Student: The target is endoribonuclease EndoA from an unclassified Clostridium: MKKEKYEIGDIVFVSKYKYENGEDGNNHLFVIISNDNEYIPIEYFGMIVSSQIKKAKYKSNVKIIKNNENGLHQDSIVKCDYIYKFPSKNIVMKIGRVDIDDYLKFIEIYNKFLEKVNEKITEKINL
The starting nanobody, numbered sequentially, is: QVQLQESGGGLVQAGGSLRLSCAASGRTLAIFTVGWFRQAPGKEREFVAAIRRISGSTKYVDSVKGRFTISRDNSKNTVYLEMNSLKPEDTAVYYCGASIGVSFGGRSLSKYNYWGQGTQVTVSS

This is the structural model for those sequences.
């Protein structure tokens, strides 16, 4: 088990995680959004970082430009509509971090995504 | 980043009510865990209540349970502390704070990244 502590906003490379449908995912970048709130966390939560830049057209995705601080090799997107859980032992390395303004934007979009879904349900039942 | 402004404090007789407001600018408050803390003269700043980011789950210090209610109005970007059945021991400067982390254990001052300037609540007997 790794004893390192990762912080919110860190971009990490994760070897194993689960997709929404329960299938295994491998070898992906995440922005850390939160942890299990232990002194030395054993679980982290993150949003996927993807090089599929054309998907920046989707409202839940945020484009981020590579720079020295975030350590990205290419411009990428952050998918803000889902938060994944992965154990600290599956984090291979930190490659960089996003700034606080980007972090807060990711959270704002996540929150708006949930609210928009709720609004749709309300409109459907005409209340 | 986010600026917080408390209001609604004042002088009230024991048994009375006040509603404190914590209005935010710069960012939506719903993405922060927001806490109310208070500091009486000669005492350390202590936890009163918190509302968790996104979910809106709440916590209270035991001495205010059933008397105080924390709530969030996203349309006004404001968190409220409704204080009922006020007692002289509730006299303090009340501060709102906002946390960017997941520390819903919420009682620790060091977990809050942004603070308002405080508002005075005085409860006379």
């Amino acid at each position: 088990m790794k004893k390192e502590k990762y912080e919110i906003g860190d971009i990490v490379f994760v070897s194993k995680y689960k997709y929404e449908n329960g299938e295994d995912g491998n070898n992906h970048l995440f922005v850390i959004i939160s942890n299990d709130n232990e002194y030395i966390p054993i679980e982290y939560f993150g949003m996927i970082v993807s090089s599929q830049i054309k998907k920046a057209k989707y409202k839940s995705n945020v484009k981020i430009i590579k720079n020295n601080e975030n350590g990205l090799h290419q411009d990428s997107i952050v998918k803000c509509d889902y938060i994944y859980k992965f154990p600290s032992k599956n984090i291979v390395m930190k490659i960089g971090r996003v700034d606080i303004d980007d972090y807060l934007k990711f959270i704002e979009i996540y929150n708006k995504f949930l609210e928009k879904v709720n609004e749709k349900i309300t409109e459907k039942i005409n209340l | 980043q986010v600026q917080l402004q408390e209001s609604g404090g004042g002088l009230v007789q024991a048994g009375g009510s006040l509603r404190l407001s914590c209005a935010a600018s710069g960012r939506t408050l719903a993405i922060f865990t927001v806490g109310w803390f208070r500091q009486a003269p000669g005492k350390e700043r202590e936890f009163v209540a918190a509302i968790r980011r996104i979910s809106g789950s709440t916590k209270y210090v035991d001495s205010v349970k059933g008397r105080f209610t924390i709530s969030r109005d996203n349309s006004k970007n404001t968190v409220y502390l409704e204080m009922n059945s006020l007692k002289p021991e509730d006299t303090a400067v009340y501060y709102c704070g906002a946390s960017i982390g997941v520390s819903f254990g919420g009682r620790s001052l060091s977990k809050y990244n942004y603070w308002g300037q405080g508002t005075q609540v005085t409860v006379s007997s």

Tutor: Every structure and outcome here is a computed prediction, with no experiment behind it.

Student: What do Arg27Asp and Ile100Tyr do?

Tutor: Arg27, in CDR1, forms salt bridges with target Asp101 and Glu108, while the binder's Ile100, in CDR3, rests against target Ile8. The design ranks far lower, with no reliable pose, so we keep the starting sequence. An aspartate facing two acidic residues probably brings repulsion, though the tyrosine could contribute.

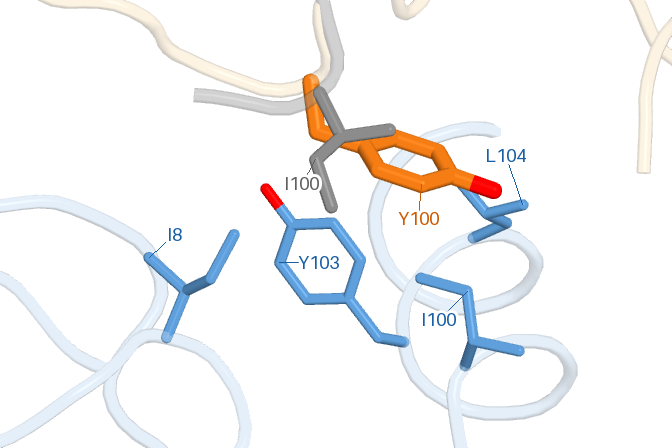
Ile100Tyr overlaid on the earlier pose near target Ile8, Ile100, Tyr103 and Leu104, with the old side chain gray, the new orange and the target blue. These views use one predicted model apiece and draw its polar contacts as dashes; the text follows the consensus of the predictions, so the two can differ.

Student: And Ile100Tyr with Ser103Thr?

Tutor: Ser103, also in CDR3, only grazes target Asn37. This pair ranks higher and becomes the working design. Tyr100 lies against target Ile100, Tyr103 and Leu104, a hydrophobic helix face that plausibly suits a ring, while Thr103 adds little visible contact. Since tyrosine fits here, Asp27 looks the likelier cause of the previous drop.

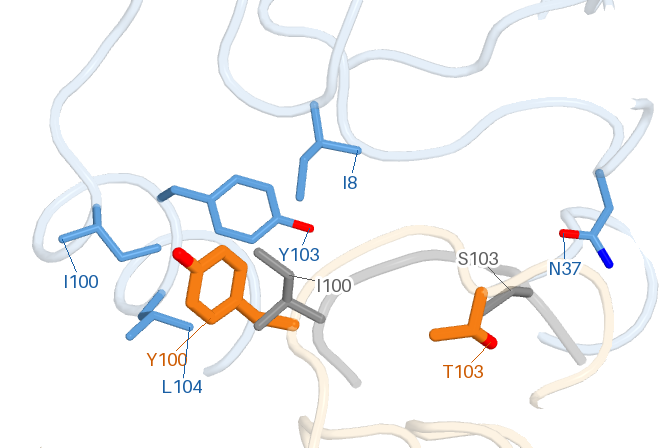
Ile100Tyr and Ser103Thr with target Asn37, Ile100, Tyr103 and Leu104.

Student: What about Ser55Tyr and Gly101Phe?

Tutor: Ser55, in CDR2, touches target Glu123, and Gly101, in CDR3, brushes target Ile8. The result ranks far lower and is dropped. No dependable pose emerges, so crowding by either new ring is only a guess.

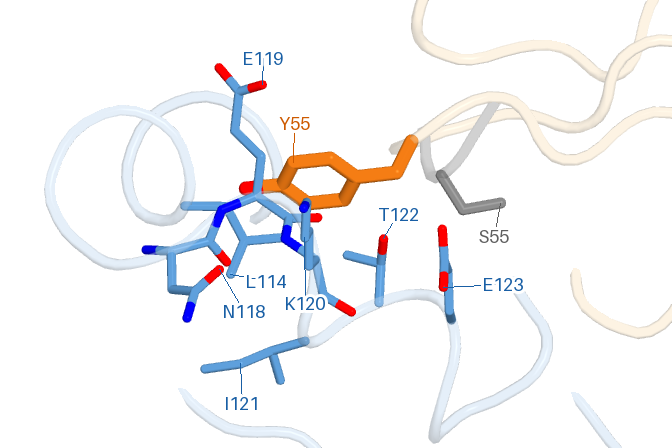
Ser55Tyr overlaid on the earlier pose near target Leu114, Asn118 and Glu123.

Student: Suppose we make Leu29Ser, Ser55Gln and Tyr100Ile?

Tutor: Leu29, in CDR1, has no lasting contact, Ser55 meets target Glu123, and Tyr100 covers the hydrophobic helix face. This design ranks far higher, and all three mutations carry forward. The pose shifts: Ser29 sits against target Glu108 and hydrogen-bonds through its backbone to target Asn111. Ile100 contacts target Ile8, Tyr103 and Leu104, while Gln55 makes only glancing contact. The binder's Ala30 replaces its Ile31 against target Leu104 and Ile107. Better seating of CDR1 may explain the gain, but no single mutation can be credited.

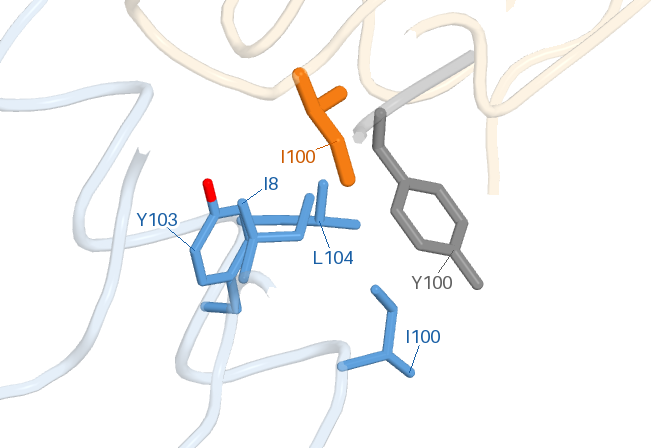
Tyr100Ile with target Ile8, Ile100, Tyr103 and Leu104.

Student: How do Phe32Tyr and Gly101Gln fare?

Tutor: Phe32, in CDR1, skims target Tyr110, Asn111 and Leu114, and Gly101 skims target Ile8, Ile33 and Tyr103. They rank higher, giving a new working design. Tyr32 remains peripheral, whereas Gln101 leans on target Ile8 and Ser34 and hydrogen-bonds to target Asn37. A flexible side chain with a polar tip may suit this mixed surface, although its effect is not separated from the tyrosine's.

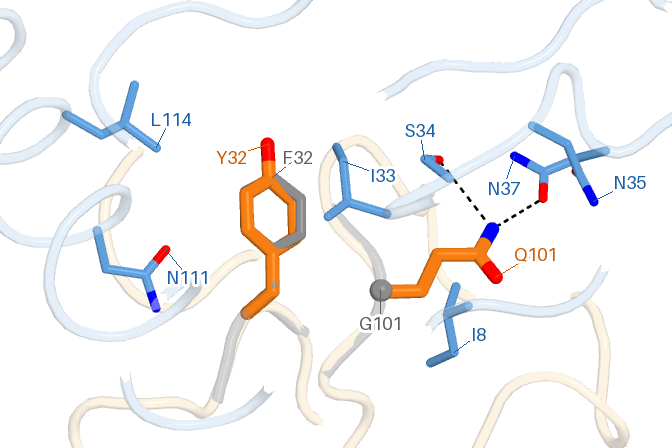
Gly101Gln and Phe32Tyr with target Ile8, Ser34, Asn37 and Leu114.

Student: What happens with Ser29Lys and Phe104Tyr?

Tutor: Ser29 contacts target Glu108 and Asn111, while Phe104, in CDR3, hardly reaches target Asn37. The ranking is about level, so the working design stays. Lys29 keeps the same contacts without forming a salt bridge, and Tyr104 remains marginal. A nearby opposite charge evidently does not guarantee a gain.

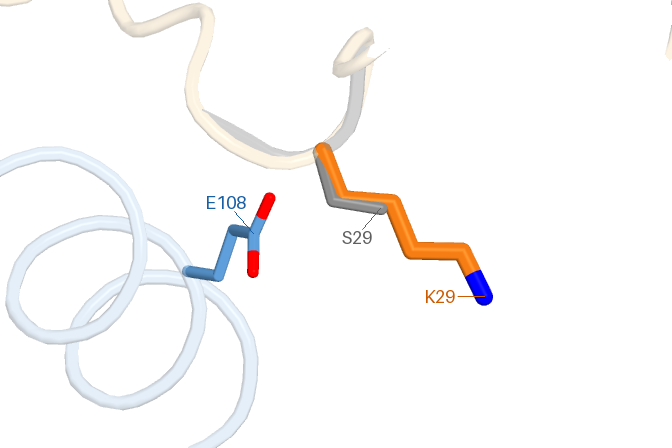
Ser29Lys beside target Glu108.

Student: And Thr103Ser with Ser110Gly?

Tutor: Thr103 now hydrogen-bonds to target Ser34, and Ser110, in CDR3, has no consistent contact. The design ranks higher, and both mutations are kept. Ser103 bonds to target Asn37 instead, and the binder's Lys111 gains a hydrogen bond to that same residue. Gly110 still makes no steady contact, but its flexibility might help the loop settle.

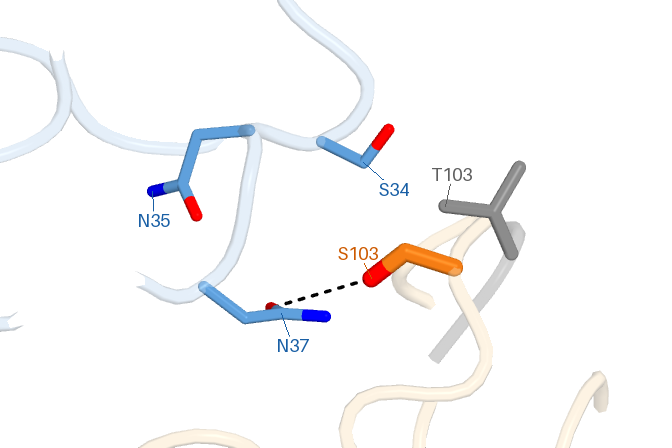
Thr103Ser with target Ser34, Asn35 and Asn37.

Student: What comes of Val102Phe and Tyr114Gln?

Tutor: Both are in CDR3. Val102 pairs backbone to backbone with target Ile33, bonds to target Ser34, and nestles among target Ile33, Ile107 and Tyr110. Tyr114 grazes target Ile100 and Leu104. This one ranks far lower and is set aside. Phe102 loses the backbone pairing and the contacts with target Ile107 and Tyr110, while Gln114 loses touch. The ring is probably too large for the space between the target's strand and helix.

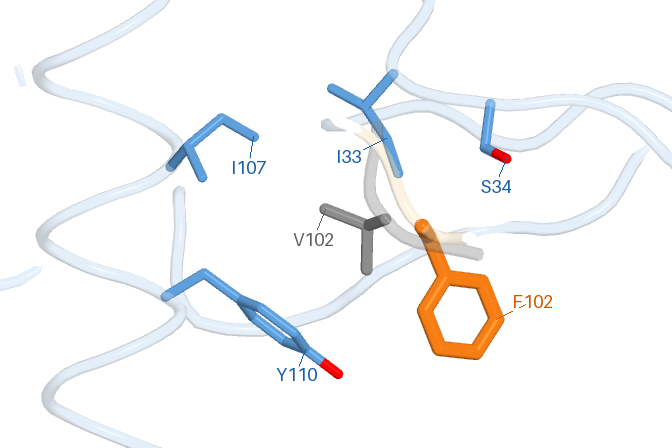
Val102Phe with target Ile33, Ser34, Ile107 and Tyr110.

Student: How about Tyr32Phe, Ile54Ser and Lys111Phe?

Tutor: Tyr32 rests on target Leu114. Ile54, in CDR2, lies along target Asn111, Leu114 and Glu115. Lys111, in CDR3, forms a salt bridge with target Glu4 and hydrogen bonds with target Asn35 and Asn37. Together the mutations rank far lower, leaving the working design unchanged. Phe32 adds contact with target Tyr110, but Ser54 covers less of the helix, and Phe111 makes none of lysine's polar bonds. Either loss could matter.

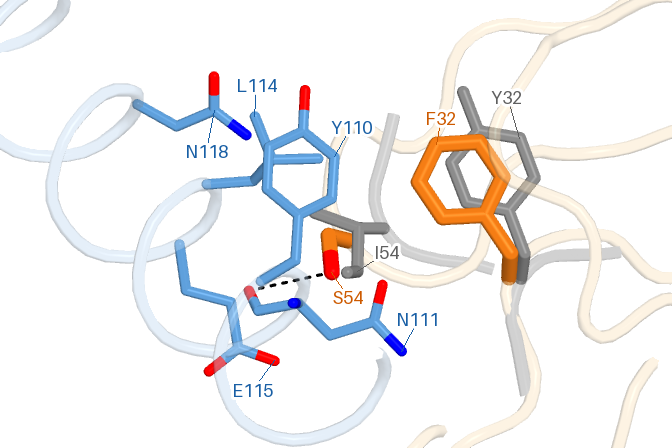
Ile54Ser and Tyr32Phe with target Tyr110, Asn111, Leu114 and Glu115.

Student: And Arg27Val, Ala30Lys and Tyr114Arg?

Tutor: Arg27 bridges target Asp101 and Glu108, Ala30 fits against target Leu104 and Ile107, and Tyr114 only brushes the helix. The ranking falls far lower, without a trustworthy pose, and none is kept. Valine cannot form salt bridges, and lysine may be too long and charged for alanine's hydrophobic spot, but the causes cannot be separated.

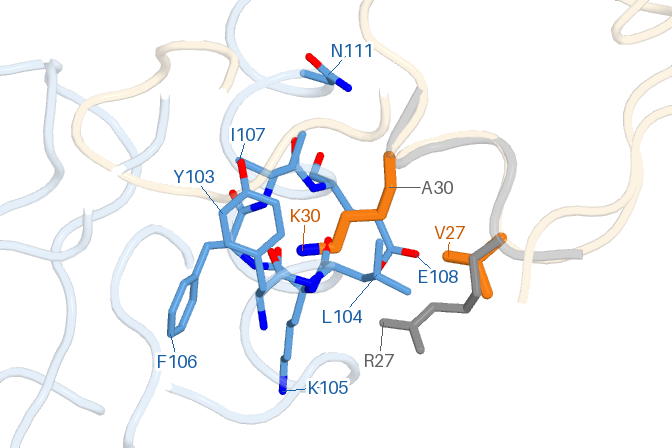
Arg27Val and Ala30Lys overlaid on the earlier pose near target Leu104, Ile107 and Glu108.

Student: What do Ser29Asp and Asn113Trp give?

Tutor: Ser29 adjoins target Glu108, and Asn113, in CDR3, lightly touches target Ile8. This design ranks far lower and is discarded, its placement uncertain. Serine and lysine are both accommodated at binder position 29, so aspartate's negative charge beside the glutamate is a plausible problem. Tryptophan's bulk is another.

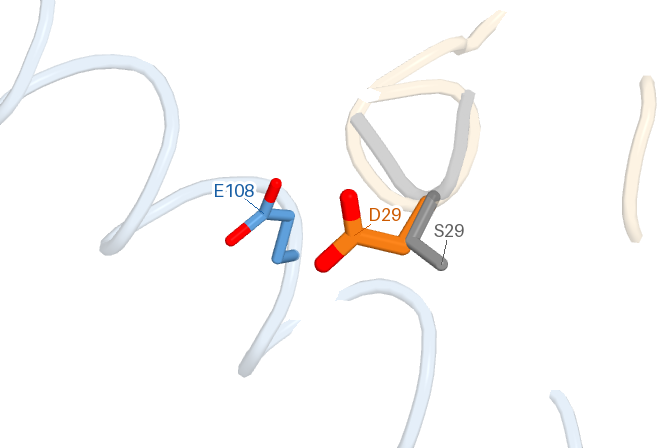
Ser29Asp overlaid on the earlier pose beside target Glu108.

Student: What about Ile31Tyr with Lys111Val?

Tutor: Ile31, in CDR1, bonds through its backbone to target Asn111, while the binder's Lys111 engages target Glu4, Asn35 and Asn37. The pair ranks lower and is not adopted. Tyr31 preserves the backbone bond, but Val111 merely skims target Asn37. As with phenylalanine there, losing the charged amine probably costs something.

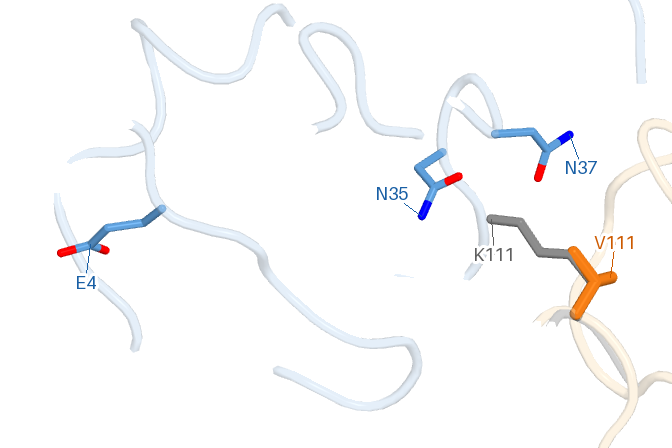
Lys111Val with target Glu4, Asn35 and Asn37.

Student: And Ile31Asn with Val102Ile?

Tutor: Ile31 supplies that backbone bond, and Val102 sits among target Ile33, Ile107 and Tyr110. The design ranks far lower, with no credible pose, so we keep the working design. Even one extra carbon may overfill valine's site, consistent with the phenylalanine result, though Asn31 could instead disturb CDR1.

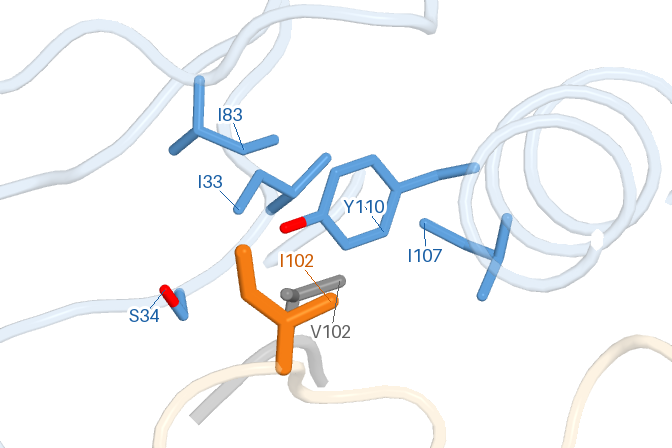
Val102Ile overlaid on the earlier pose near target Ile33, Ile107 and Tyr110.

Student: How do Ser29Ile and Ser103Pro do?

Tutor: Ser29 meets target Glu108 and Asn111, and Ser103 hydrogen-bonds to target Asn37. These rank far lower and are dropped, with the pose unresolved. Proline removes the hydroxyl and constrains the backbone next to the binder's Val102, which could disrupt its pairing. Branched, hydrophobic isoleucine may also suit its polar surroundings poorly.

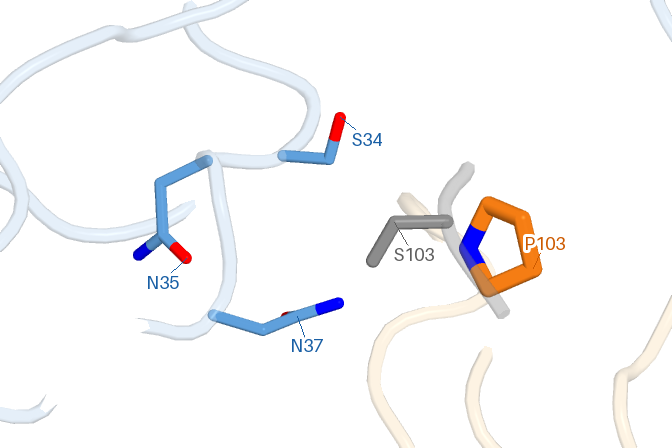
Ser103Pro overlaid on the earlier pose near target Ser34, Asn35 and Asn37.

Student: What happens with Ile31Gly and Arg53Pro?

Tutor: Ile31 has its backbone bond to target Asn111, and Arg53, in CDR2, grazes target Asn111 and Glu115. The design ranks far lower and is not kept. It adopts a different pose, with Gly31's backbone bonding to target Tyr103 and Pro53 just reaching target Ser34 and Tyr103. Glycine loosens a backbone and proline restricts it, so altered loop shapes may be responsible.

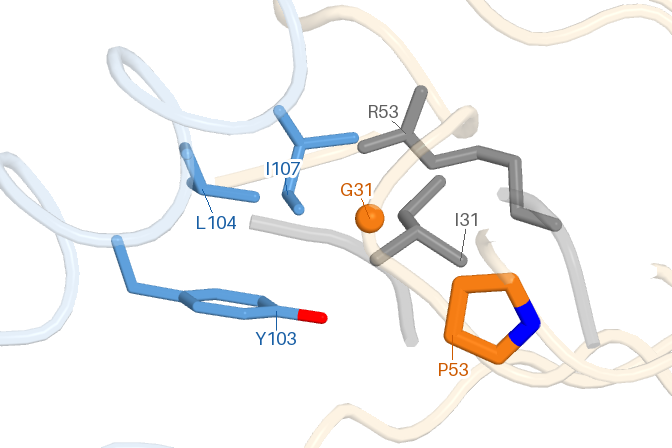
Ile31Gly and Arg53Pro near target Tyr103, Leu104 and Ile107, with the earlier binder overlaid on the new pose.

Student: Which design is best overall?

Tutor: The one reached with Thr103Ser and Ser110Gly, which ranks far higher than the start and has a confidently predicted interface. Its net mutations are Leu29Ser, Phe32Tyr, Ser55Gln, Gly101Gln and Ser110Gly: QVQLQESGGGLVQAGGSLRLSCAASGRTSAIYTVGWFRQAPGKEREFVAAIRRIQGSTKYVDSVKGRFTISRDNSKNTVYLEMNSLKPEDTAVYYCGASIQVSFGGRSLGKYNYWGQGTQVTVSS

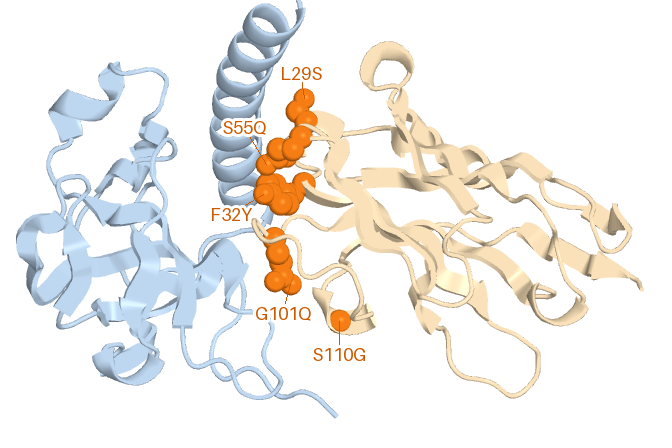
The whole final complex, with the target pale blue, the binder pale orange and side chains differing from the start as orange spheres.

Student: So what does this target want from a binder?

Tutor: The predictions favor positive charge at two binder positions: Arg27 facing target Asp101 and Glu108, and Lys111 facing target Glu4, Asn35 and Asn37. Between them, they favor compact hydrophobic side chains: Ala30 and Ile100 against the helix around target Leu104, and Val102 beside target Ile33. Farther along the helix, the binder's Ile54 and Tyr32 cover target Leu114.

Serine suits binder positions 29 and 103, and glutamine suits 101, while the backbones of binder residues 29 and 31 bond to target Asn111. The predictions argue against acidic residues at binder positions 27 and 29, larger side chains at 102, hydrophobic replacements at 111, and prolines at 53 or 103. Because the mutations come in groups, each preference remains an inference.